# An antibody Fv against a precorrin-2 dehydrogenase/sirohydrochlorin ferrochelatase family protein

Target, from *Sulfurihydrogenibium azorense*: MNPFPIILNIRDKKFLVIGGGKVATEKIKRLLIFTKNITILSPDLTSELKEIVDKEHLTYISQKYAPELISDYDIIIVAVNDIELQKKIYQYAKKITSYVTL

Starting Fv, numbered sequentially along each chain: VH: EVQLVESGGGLVKPGGSLRLSCAASGFTFSEAVMNWVRQAPGKGLEWVGRIDEKDLGDPTDYAAPVKGRFTISRDDSKNTLYLQMNSLKSEDTAVYYCTTLIFDDDERLLSEYWGQGTLVTVSS VL: QSVLTQPPSVSGAPGQRVTISCTGSSSNGIAVDSVYWYQQLPGTAPKLIIYGRNKRASGVPDRFSASKSGPSASLAITGLQAEDEADYYCQSLDFSEGLTRVFGTGTKVTVL

Structure prediction before any mutation:
């Protein structure tokens, strides 16, 4: 199966990153090349991610997963470690938003 | 067609207990976040609490005035949401609604459905 | 506890524009960016009209819109019609004590 690249205009897009661990940290570092319109939803963050949030003035919501928040964002990045939670978040977000990634 | 029907309201003395039910149909109940909202006569809306689907980690959250007195539960096999109310106070007098947020696949939009409400009166 | 403050009433003539503000008083938890708006016609259950920042619920006409400026959200109704006479509530999430929801104080819209 051949990948097909697309060009996505994200200038006005709001990102929600669900998770605050190492995976979330690496995804946010890559995303910051393109945008700072990023909100992080996680009870806690790695020390590295906390420093990035402070340095880049990112929005951080220190709470558990809240499905009510999904509809406020254009692009959802699911970066939690719990496989059952990851699946549920992905399936719900896929229903109600244009773009969801793991 | 989505339907929510509350029942179990009535007159109860202060300190008493009452259990409300919300019968649900027309959607996959087990996958839904369910809420209770109340409205005292002539007053505004007040959120009471929520319950996530059974498999999500933290299944309930409550408003401060009802924490420790009210318990939300669900029976997915009966498509029924419950509100157990203990240690009732006159301030708990209200119409109680159950509500849920459903994604409309055809319109690709969210809709929120509310029952008709059931009246709870706490009076000596 | 957190409060979302709305004006008690607003009024307008048919065809006019009215706006309803919703202002958070919390220092620590209310996410005004996640504001839901509800319409409650007399004697009926509330109906969701706006979710997210400005997404209309199913069947809601496009003369209803919402916006945010700083700590304040607002609902606008253009082309005001007699059937718009109702009570309107904002609602948001409060993260300060878990995941709780807060309704605004409510606004009665009167069509003159």
């Amino acid at each position: 199966m051949n990948p097909f690249p697309i060009i996505l205009n994200i200038r006005d897009k709001k990102f929600l990153v669900i998770g605050g661990g190492k995976v979330a940290t690496e995804k946010i570092k890559r995303l910051l090349i393109f945008t700072k319109n990023i909100t992080i939803l996680s009870p806690d963050l790695t020390s590295e991610l906390k420093e990035i949030v402070d340095k880049e003035h990112l929005t951080y919501i220190s709470q558990k997963y809240a499905p009510e928040l999904i509809s406020d964002y254009d692009i959802i990045i699911v970066a939690v470690n719990d496989i059952e939670l990851q699946k549920k978040i992905y399936q719900y977000a896929k229903k109600i938003t244009s773009y969801v990634t793991l | 067609e989505v339907q929510l029907v509350e029942s179990g309201g009535g007159l109860v003395k202060p300190g008493g207990s009452l259990r409300l039910s919300c019968a649900a149909s027309g959607f996959t109940f087990s996958e839904a976040v369910m809420n209770w909202v109340r409205q005292a006569p002539g007053k505004g809306l007040e959120w009471v609490g929520r319950i996530d689907e059974k498999d999500l980690g933290d299944p309930t959250d409550y408003a401060a005035p009802v924490k420790g007195r009210f318990t939300i539960s669900r029976d997915d096999s009966k498509n029924t949401l419950y509100l157990q109310m203990n240690s009732l106070k006159s301030e708990d007098t209200a119409v109680y609604y159950c509500t849920t947020l459903i994604f409309d696949d055809d319109e690709r939009l969210l809709s929120e459905y509310w029952g008709q409400g059931t009246l709870v009166t706490v009076s000596s | 506890q957190s409060v979302l403050t709305q004006p008690p009433s607003v009024s307008g003539a048919p065809g006019q524009r009215v706006t309803i503000s919703c202002t958070g008083s919390s220092s620590n938890g209310i996410a005004v960016d996640s504001v839901y708006w509800y319409q409650q016609l007399p004697g009926t259950a509330p109906k969701l009209i706006i979710y997210g920042r400005n997404k209309r619920a199913s069947g809601v006409p496009d003369r209803f819109s919402a916006s945010k400026s700083g700590p304040s959200a607002s609902l606008a109704i253009t082309g005001l019609q007699a059937e718009d006479e109702a009570d309107y509530y904002c609602q948001s999430l409060d993260f300060s004590e878990g995941l709780t929801r807060v309704f605004g104080t409510g606004t009665k819209v009167t069509v003159l």

All structures and effects on binding here are computed predictions, not measurements.

## Trial 1: VH Asp55→Glu/Leu56→Lys

In CDR-H2, Asp55 packs and forms a salt bridge with target Lys88, while Leu56 rests against target Tyr65 and Lys88. The pair of changes appears to impair predicted binding, so the starting design remains the baseline. The variant cannot be placed reliably on the target. A lysine beside Lys88 may be repelled, but either change could be responsible.

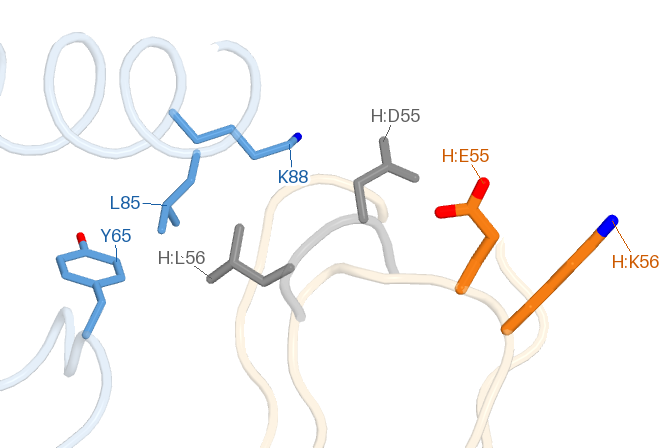
VH Asp55→Glu/Leu56→Lys laid onto the earlier pose, with old side chains in gray, new ones in orange and target Tyr65, Leu85 and Lys88 in blue. Each close-up shows one of several predicted models, with close polar atoms joined by dashes; the text goes by what most predictions agree on, which may be fewer bonds.

## Trial 2: VL Val32→Gly

Val32, in CDR-L1, has no consistent contact with the target. Checked in silico, the change looks like a wash and is not kept. Glycine makes no steady contact either. Elsewhere, VL Arg53 gains packing against target Lys14 and VH Asp55 loses it against target Lys88. The valine probably contributes little at this stage.

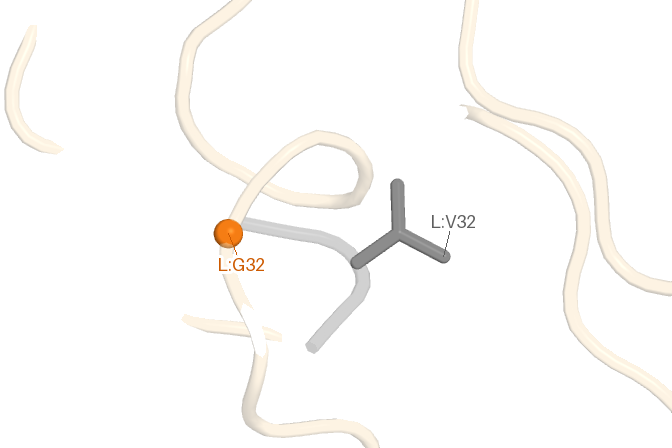
VL Val32→Gly, with the old binder laid onto the new pose and no target residue close enough to draw.

## Trial 3: VL Asp33→His

Asp33, in CDR-L1, only grazes target Lys14 and Asp72. With histidine here, the predicted hold on the target tightens, and the variant becomes the baseline. His33 packs against target Ile61, and VH Asp58 gains a backbone hydrogen bond to target Lys64, although VH Asp55 and Leu56 lose some packing. The ring probably suits this partly nonpolar patch better than a carboxylate, and it removes a negative charge near Asp72.

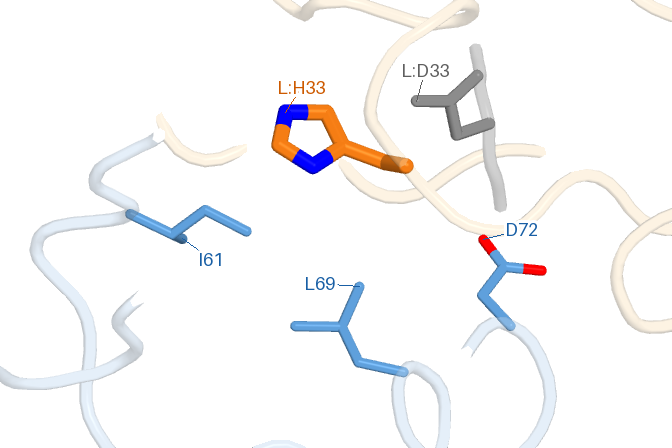
VL Asp33→His near target Ile61, Leu69 and Asp72, with the old binder laid onto the new pose.

## Trial 4: VH Arg50→Asp/VL Gly98→Pro

Arg50, in CDR-H2, forms a salt bridge with target Glu68, despite lying near the like charge of target Lys64. Gly98, in CDR-L3, brushes target Gln63. Bearing both substitutions, the Fv is predicted to bind less strongly, and the baseline stands. It docks differently, with Asp50 pairing with target Lys95 and Pro98 making no steady contact. Charge reversal opposite Glu68 may disfavor the original pose, though proline could also distort its loop.

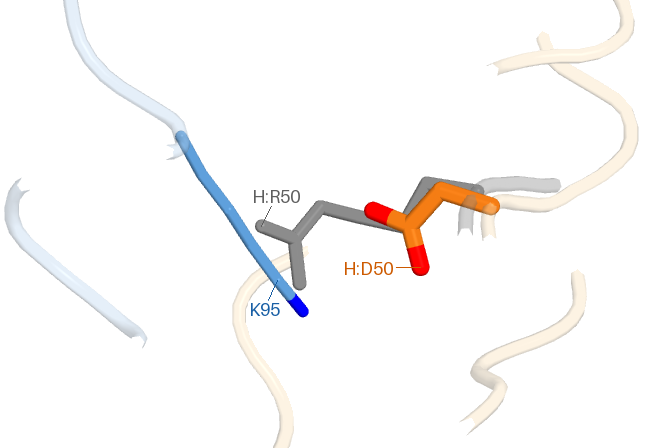
VH Arg50→Asp and target Lys95, with the old binder laid onto the new pose.

## Trial 5: VH Asp52→Gln

In the baseline, Asp52 of CDR-H2 makes a salt bridge with target Lys88. Glutamine appears to weaken binding in the model and is dropped. It only skims target Tyr65, Ala66 and Pro67. VH Asp55 regains packing on Lys88, but the bond from VH Asp58 to target Lys64 and the packing of VL His33 on target Ile61 disappear. Losing the charge may matter, as may a shift in the loop.

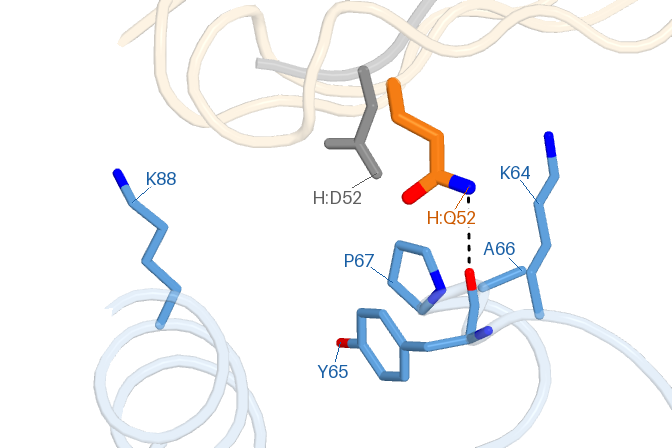
VH Asp52→Gln among target Lys64, Tyr65, Ala66, Pro67 and Lys88.

## Trial 6: VH Leu101→Val/VL Arg53→Val

Leu101, in CDR-H3, makes marginal contact with target Tyr92. Arg53, in CDR-L2, lies against target Lys14 and forms a salt bridge with target Asp74. Checked in silico, the pair looks like a major downgrade and is discarded. No dependable pose emerges. Valine cannot replace the reach or charge of arginine, which is a likely cause, but Leu101 may also help shape CDR-H3.

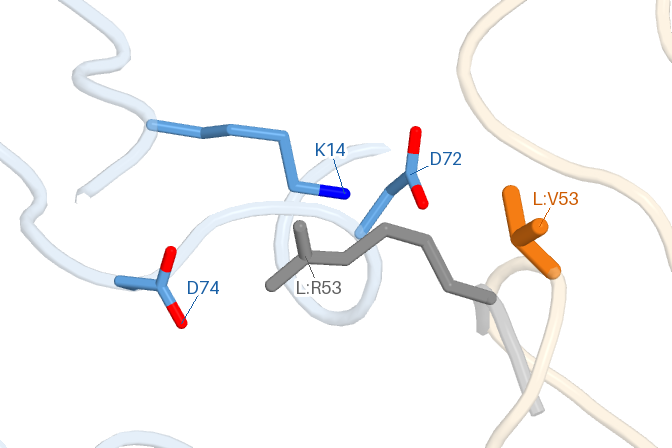
VL Arg53→Val beside target Lys14, Asp72 and Asp74.

## Trial 7: VH Arg50→Lys/Leu56→Phe

Arg50 pairs with target Glu68, and Leu56 now packs only against target Lys88. With these changes, the modelled hold loosens, leaving the baseline in place. Phe56 reaches target Tyr65, Leu85 and Lys88, but Lys50 hardly meets Glu68. VL His33 and Tyr51 also lose their packing on target Ile61 and Ser71, respectively. Lysine may lack the geometry that arginine brings to the salt bridge, or the bulky ring may tilt the Fv.

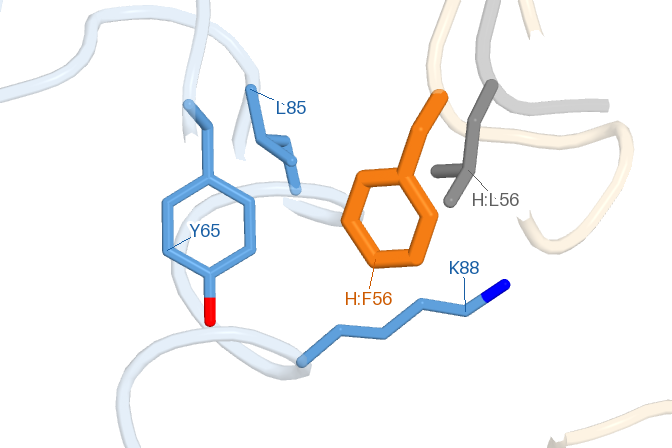
VH Leu56→Phe next to target Tyr65, Leu85 and Lys88.

## Trial 8: VH Asp105→Glu/VL Leu93→Phe

Asp105, in CDR-H3, has no lasting target contact, while Leu93, in CDR-L3, packs against target Glu68 and Leu69. Bearing both substitutions, the Fv is expected to bind more strongly and becomes the baseline.

Phe93 keeps both neighbors, and Glu105 just reaches target Lys95. VH Val33 gains packing on target Pro67, and VL Val32 on target Thr59. VL His33 trades target Ile61 for a hydrogen bond to the Leu69 backbone, while VL Leu99 leaves target Lys64. A larger ring may fill the space over Leu69, and a longer acid may favor Lys95, but their contributions cannot be separated.

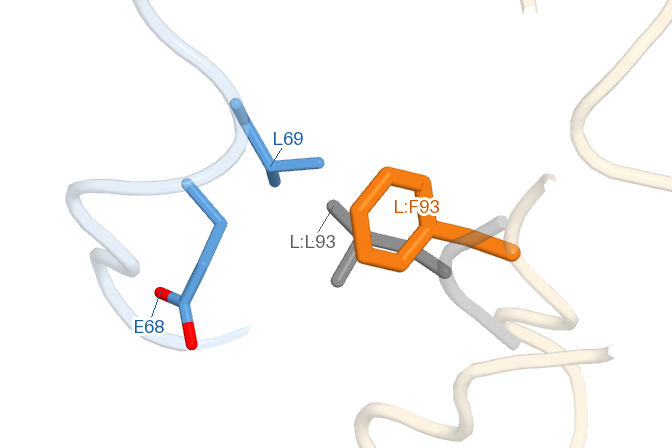
VL Leu93→Phe against target Glu68 and Leu69.

## Trial 9: VH Phe103→Leu/Arg108→Gly

In CDR-H3, Phe103 covers target Lys95 and Ile96, and Arg108 hydrogen bonds to the Lys95 backbone. The changes appear to impair computed binding and are not adopted. Leu103 retains both neighbors, but Gly108 makes no steady contact. The lost hydrogen bond, a floppier loop or leucine's smaller surface could each contribute.

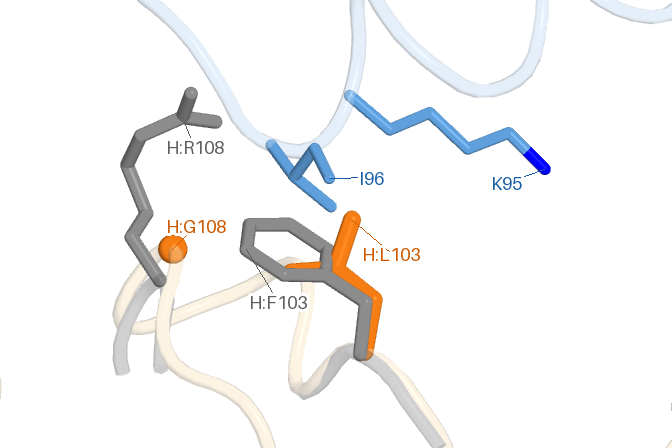
VH Phe103→Leu/Arg108→Gly beside target Lys95 and Ile96.

## Trial 10: VH Val33→Gln/Arg50→Ile

Val33, in CDR-H1, rests on target Pro67, and Arg50 bridges to target Glu68. Checked in silico, this combination looks like a downgrade, so the baseline holds. Gln33 still meets Pro67 and VL Leu99 gains target Gln63, but Ile50 scarcely touches Glu68. Loss of this salt bridge plausibly links all three Arg50 variants, although each carries a second change.

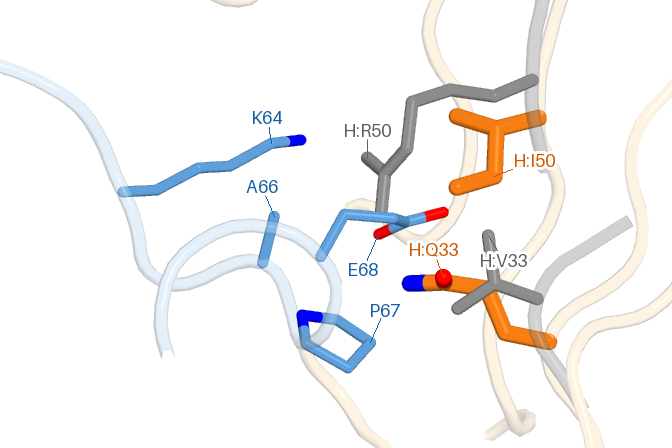
VH Val33→Gln/Arg50→Ile near target Lys64, Ala66, Pro67 and Glu68.

## Trial 11: VH Leu110→Met

Leu110, in CDR-H3, sits just within reach of target Ser71, Tyr92 and Ile96. With methionine, the predicted hold tightens, and the change enters the baseline. Met110 packs against Ile96. VH Glu105 gains packing on target Lys95 and VH Val33 on target Glu68, while VL Leu99 loses target Leu69. The longer, unbranched side chain probably reaches a hydrophobic surface that leucine only approaches.

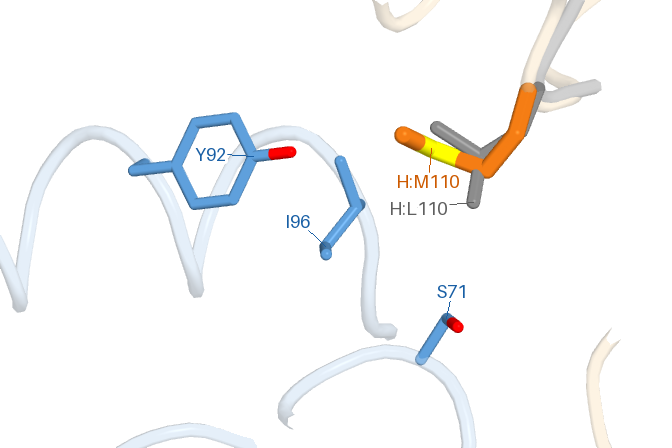
VH Leu110→Met among target Ser71, Tyr92 and Ile96.

## Trial 12: VL Ile30→Leu

Ile30, in CDR-L1, makes no regular contact with the target. Bearing leucine instead, the Fv binds with about the same predicted strength, and the baseline is retained. Leu30 also stays clear of the target, which probably explains the tolerance. A new backbone hydrogen bond between VH Thr60 and target Lys64 brings no evident benefit.

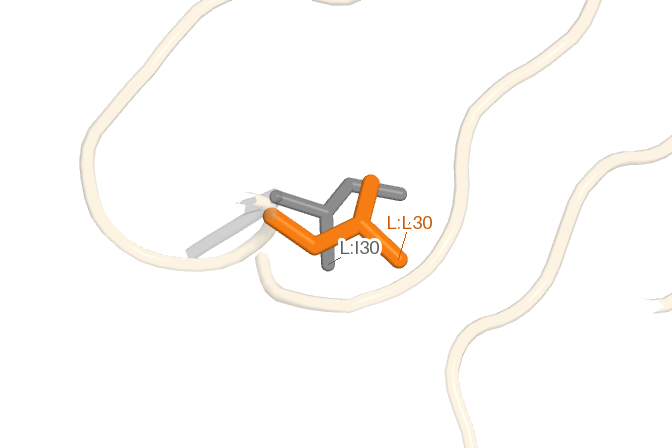
VL Ile30→Leu, with no target residue close enough to draw.

## Trial 13: VL Ala31→Leu

Neighboring Ala31 likewise lacks a stable target contact. Leucine appears to have essentially no effect on modelled binding and is not carried forward. It finds no partner, and VL Val32 loses its packing on target Thr59. Extra hydrophobic bulk seems of little use where it does not reach the target.

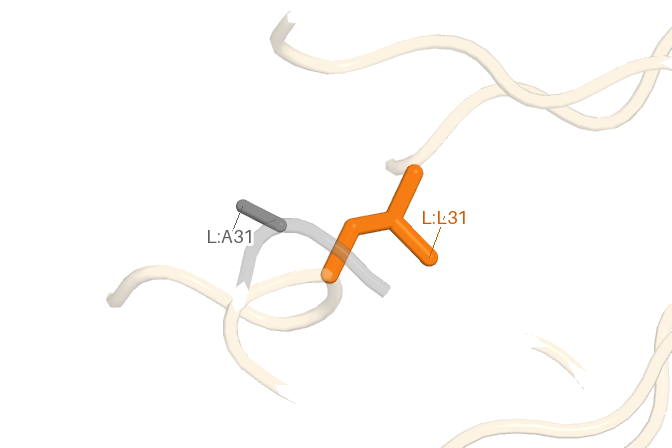
VL Ala31→Leu, with no target residue near enough to be shown.

## Trial 14: VH Glu105→Asp/VL Leu99→His

Glu105 now both packs and forms a salt bridge with target Lys95, while Leu99, in CDR-L3, rests on target Ala66. Checked in silico, the pair looks like a severe downgrade and is rejected.

Asp105 only grazes Lys95. His99 hydrogen bonds to target Glu68 and packs against Glu68 and Leu69, and VL Tyr36 and Arg53 gain hydrogen bonds to target Ser71 and Asp72, respectively. However, VH Val33 loses Glu68 and VH Asp58 loses its bond to target Lys64. Aspartate is probably too short for Lys95, and histidine may crowd VH near Glu68; neither change is tested alone.

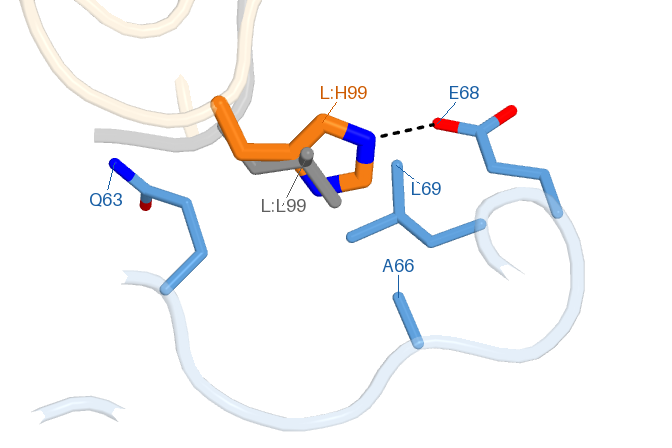
VL Leu99→His near target Gln63, Ala66, Glu68 and Leu69.

## Trial 15: VH Asp52→Thr

In this baseline, Asp52 only brushes target Tyr65 and Pro67. With threonine, the computed hold loosens, and the baseline is unchanged. Thr52 has no steady contact. VH Asp55 gains packing on target Lys88, while VL Gly98 loses a backbone hydrogen bond to target Gln63. Direct contacts explain little here. Since glutamine also fares worse, aspartate may help organize CDR-H2 or supply useful negative charge nearby.

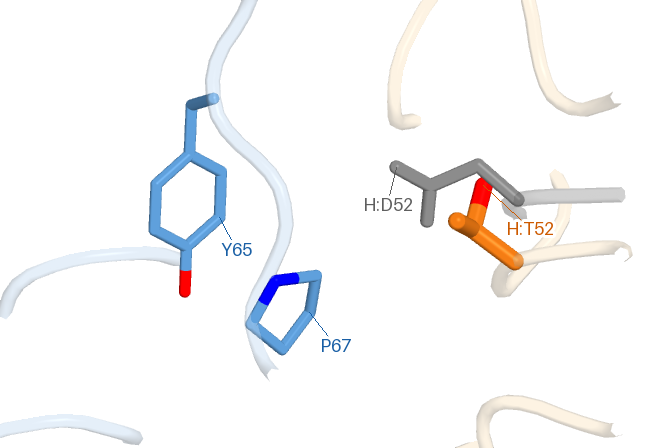
VH Asp52→Thr beside target Tyr65 and Pro67.

## The final design

The best design comes from trial 11 and carries VH Asp105→Glu/Leu110→Met and VL Asp33→His/Leu93→Phe. It is predicted to bind far better than the start, with moderate confidence in the modelled interface.

Final Fv: VH: EVQLVESGGGLVKPGGSLRLSCAASGFTFSEAVMNWVRQAPGKGLEWVGRIDEKDLGDPTDYAAPVKGRFTISRDDSKNTLYLQMNSLKSEDTAVYYCTTLIFDEDERLMSEYWGQGTLVTVSS VL: QSVLTQPPSVSGAPGQRVTISCTGSSSNGIAVHSVYWYQQLPGTAPKLIIYGRNKRASGVPDRFSASKSGPSASLAITGLQAEDEADYYCQSFDFSEGLTRVFGTGTKVTVL

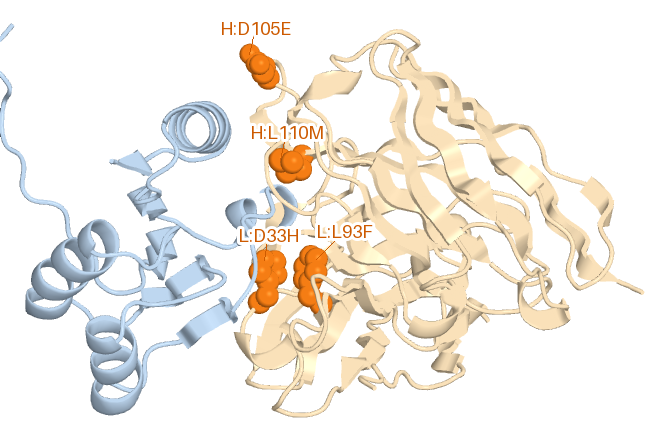
The final complex, with the target in pale blue, the Fv in pale orange and side chains that differ from the start as orange spheres.

## What the target wants from a binder

The predictions favor nonpolar packing in two areas. Target Ile61 and Leu69 take a VL cluster of Val32, His33, Phe93 and Phe95, while target Lys95 and Ile96 take VH Phe103, with Met110 on Ile96. VL His33 and VH Met110 have the clearest support, since each helps as a single change.

Around these patches, the models favor complementary charges with enough reach: VH Arg50 for target Glu68, VL Arg53 for target Asp74 and VH Glu105 for target Lys95. The evidence for these comes from paired changes. VH Glu53 and Asp61 also pair with target Lys88 and Lys64, respectively, and VH Arg108 bonds to the Lys95 backbone.

The predictions argue against shortening or neutralizing those partners, replacing VH Asp52 with glutamine or threonine, or restoring the acid at VL 33. The changes tried at VL 30–32 offer no predicted gain, and new contacts can accompany a worse design when established ones are lost.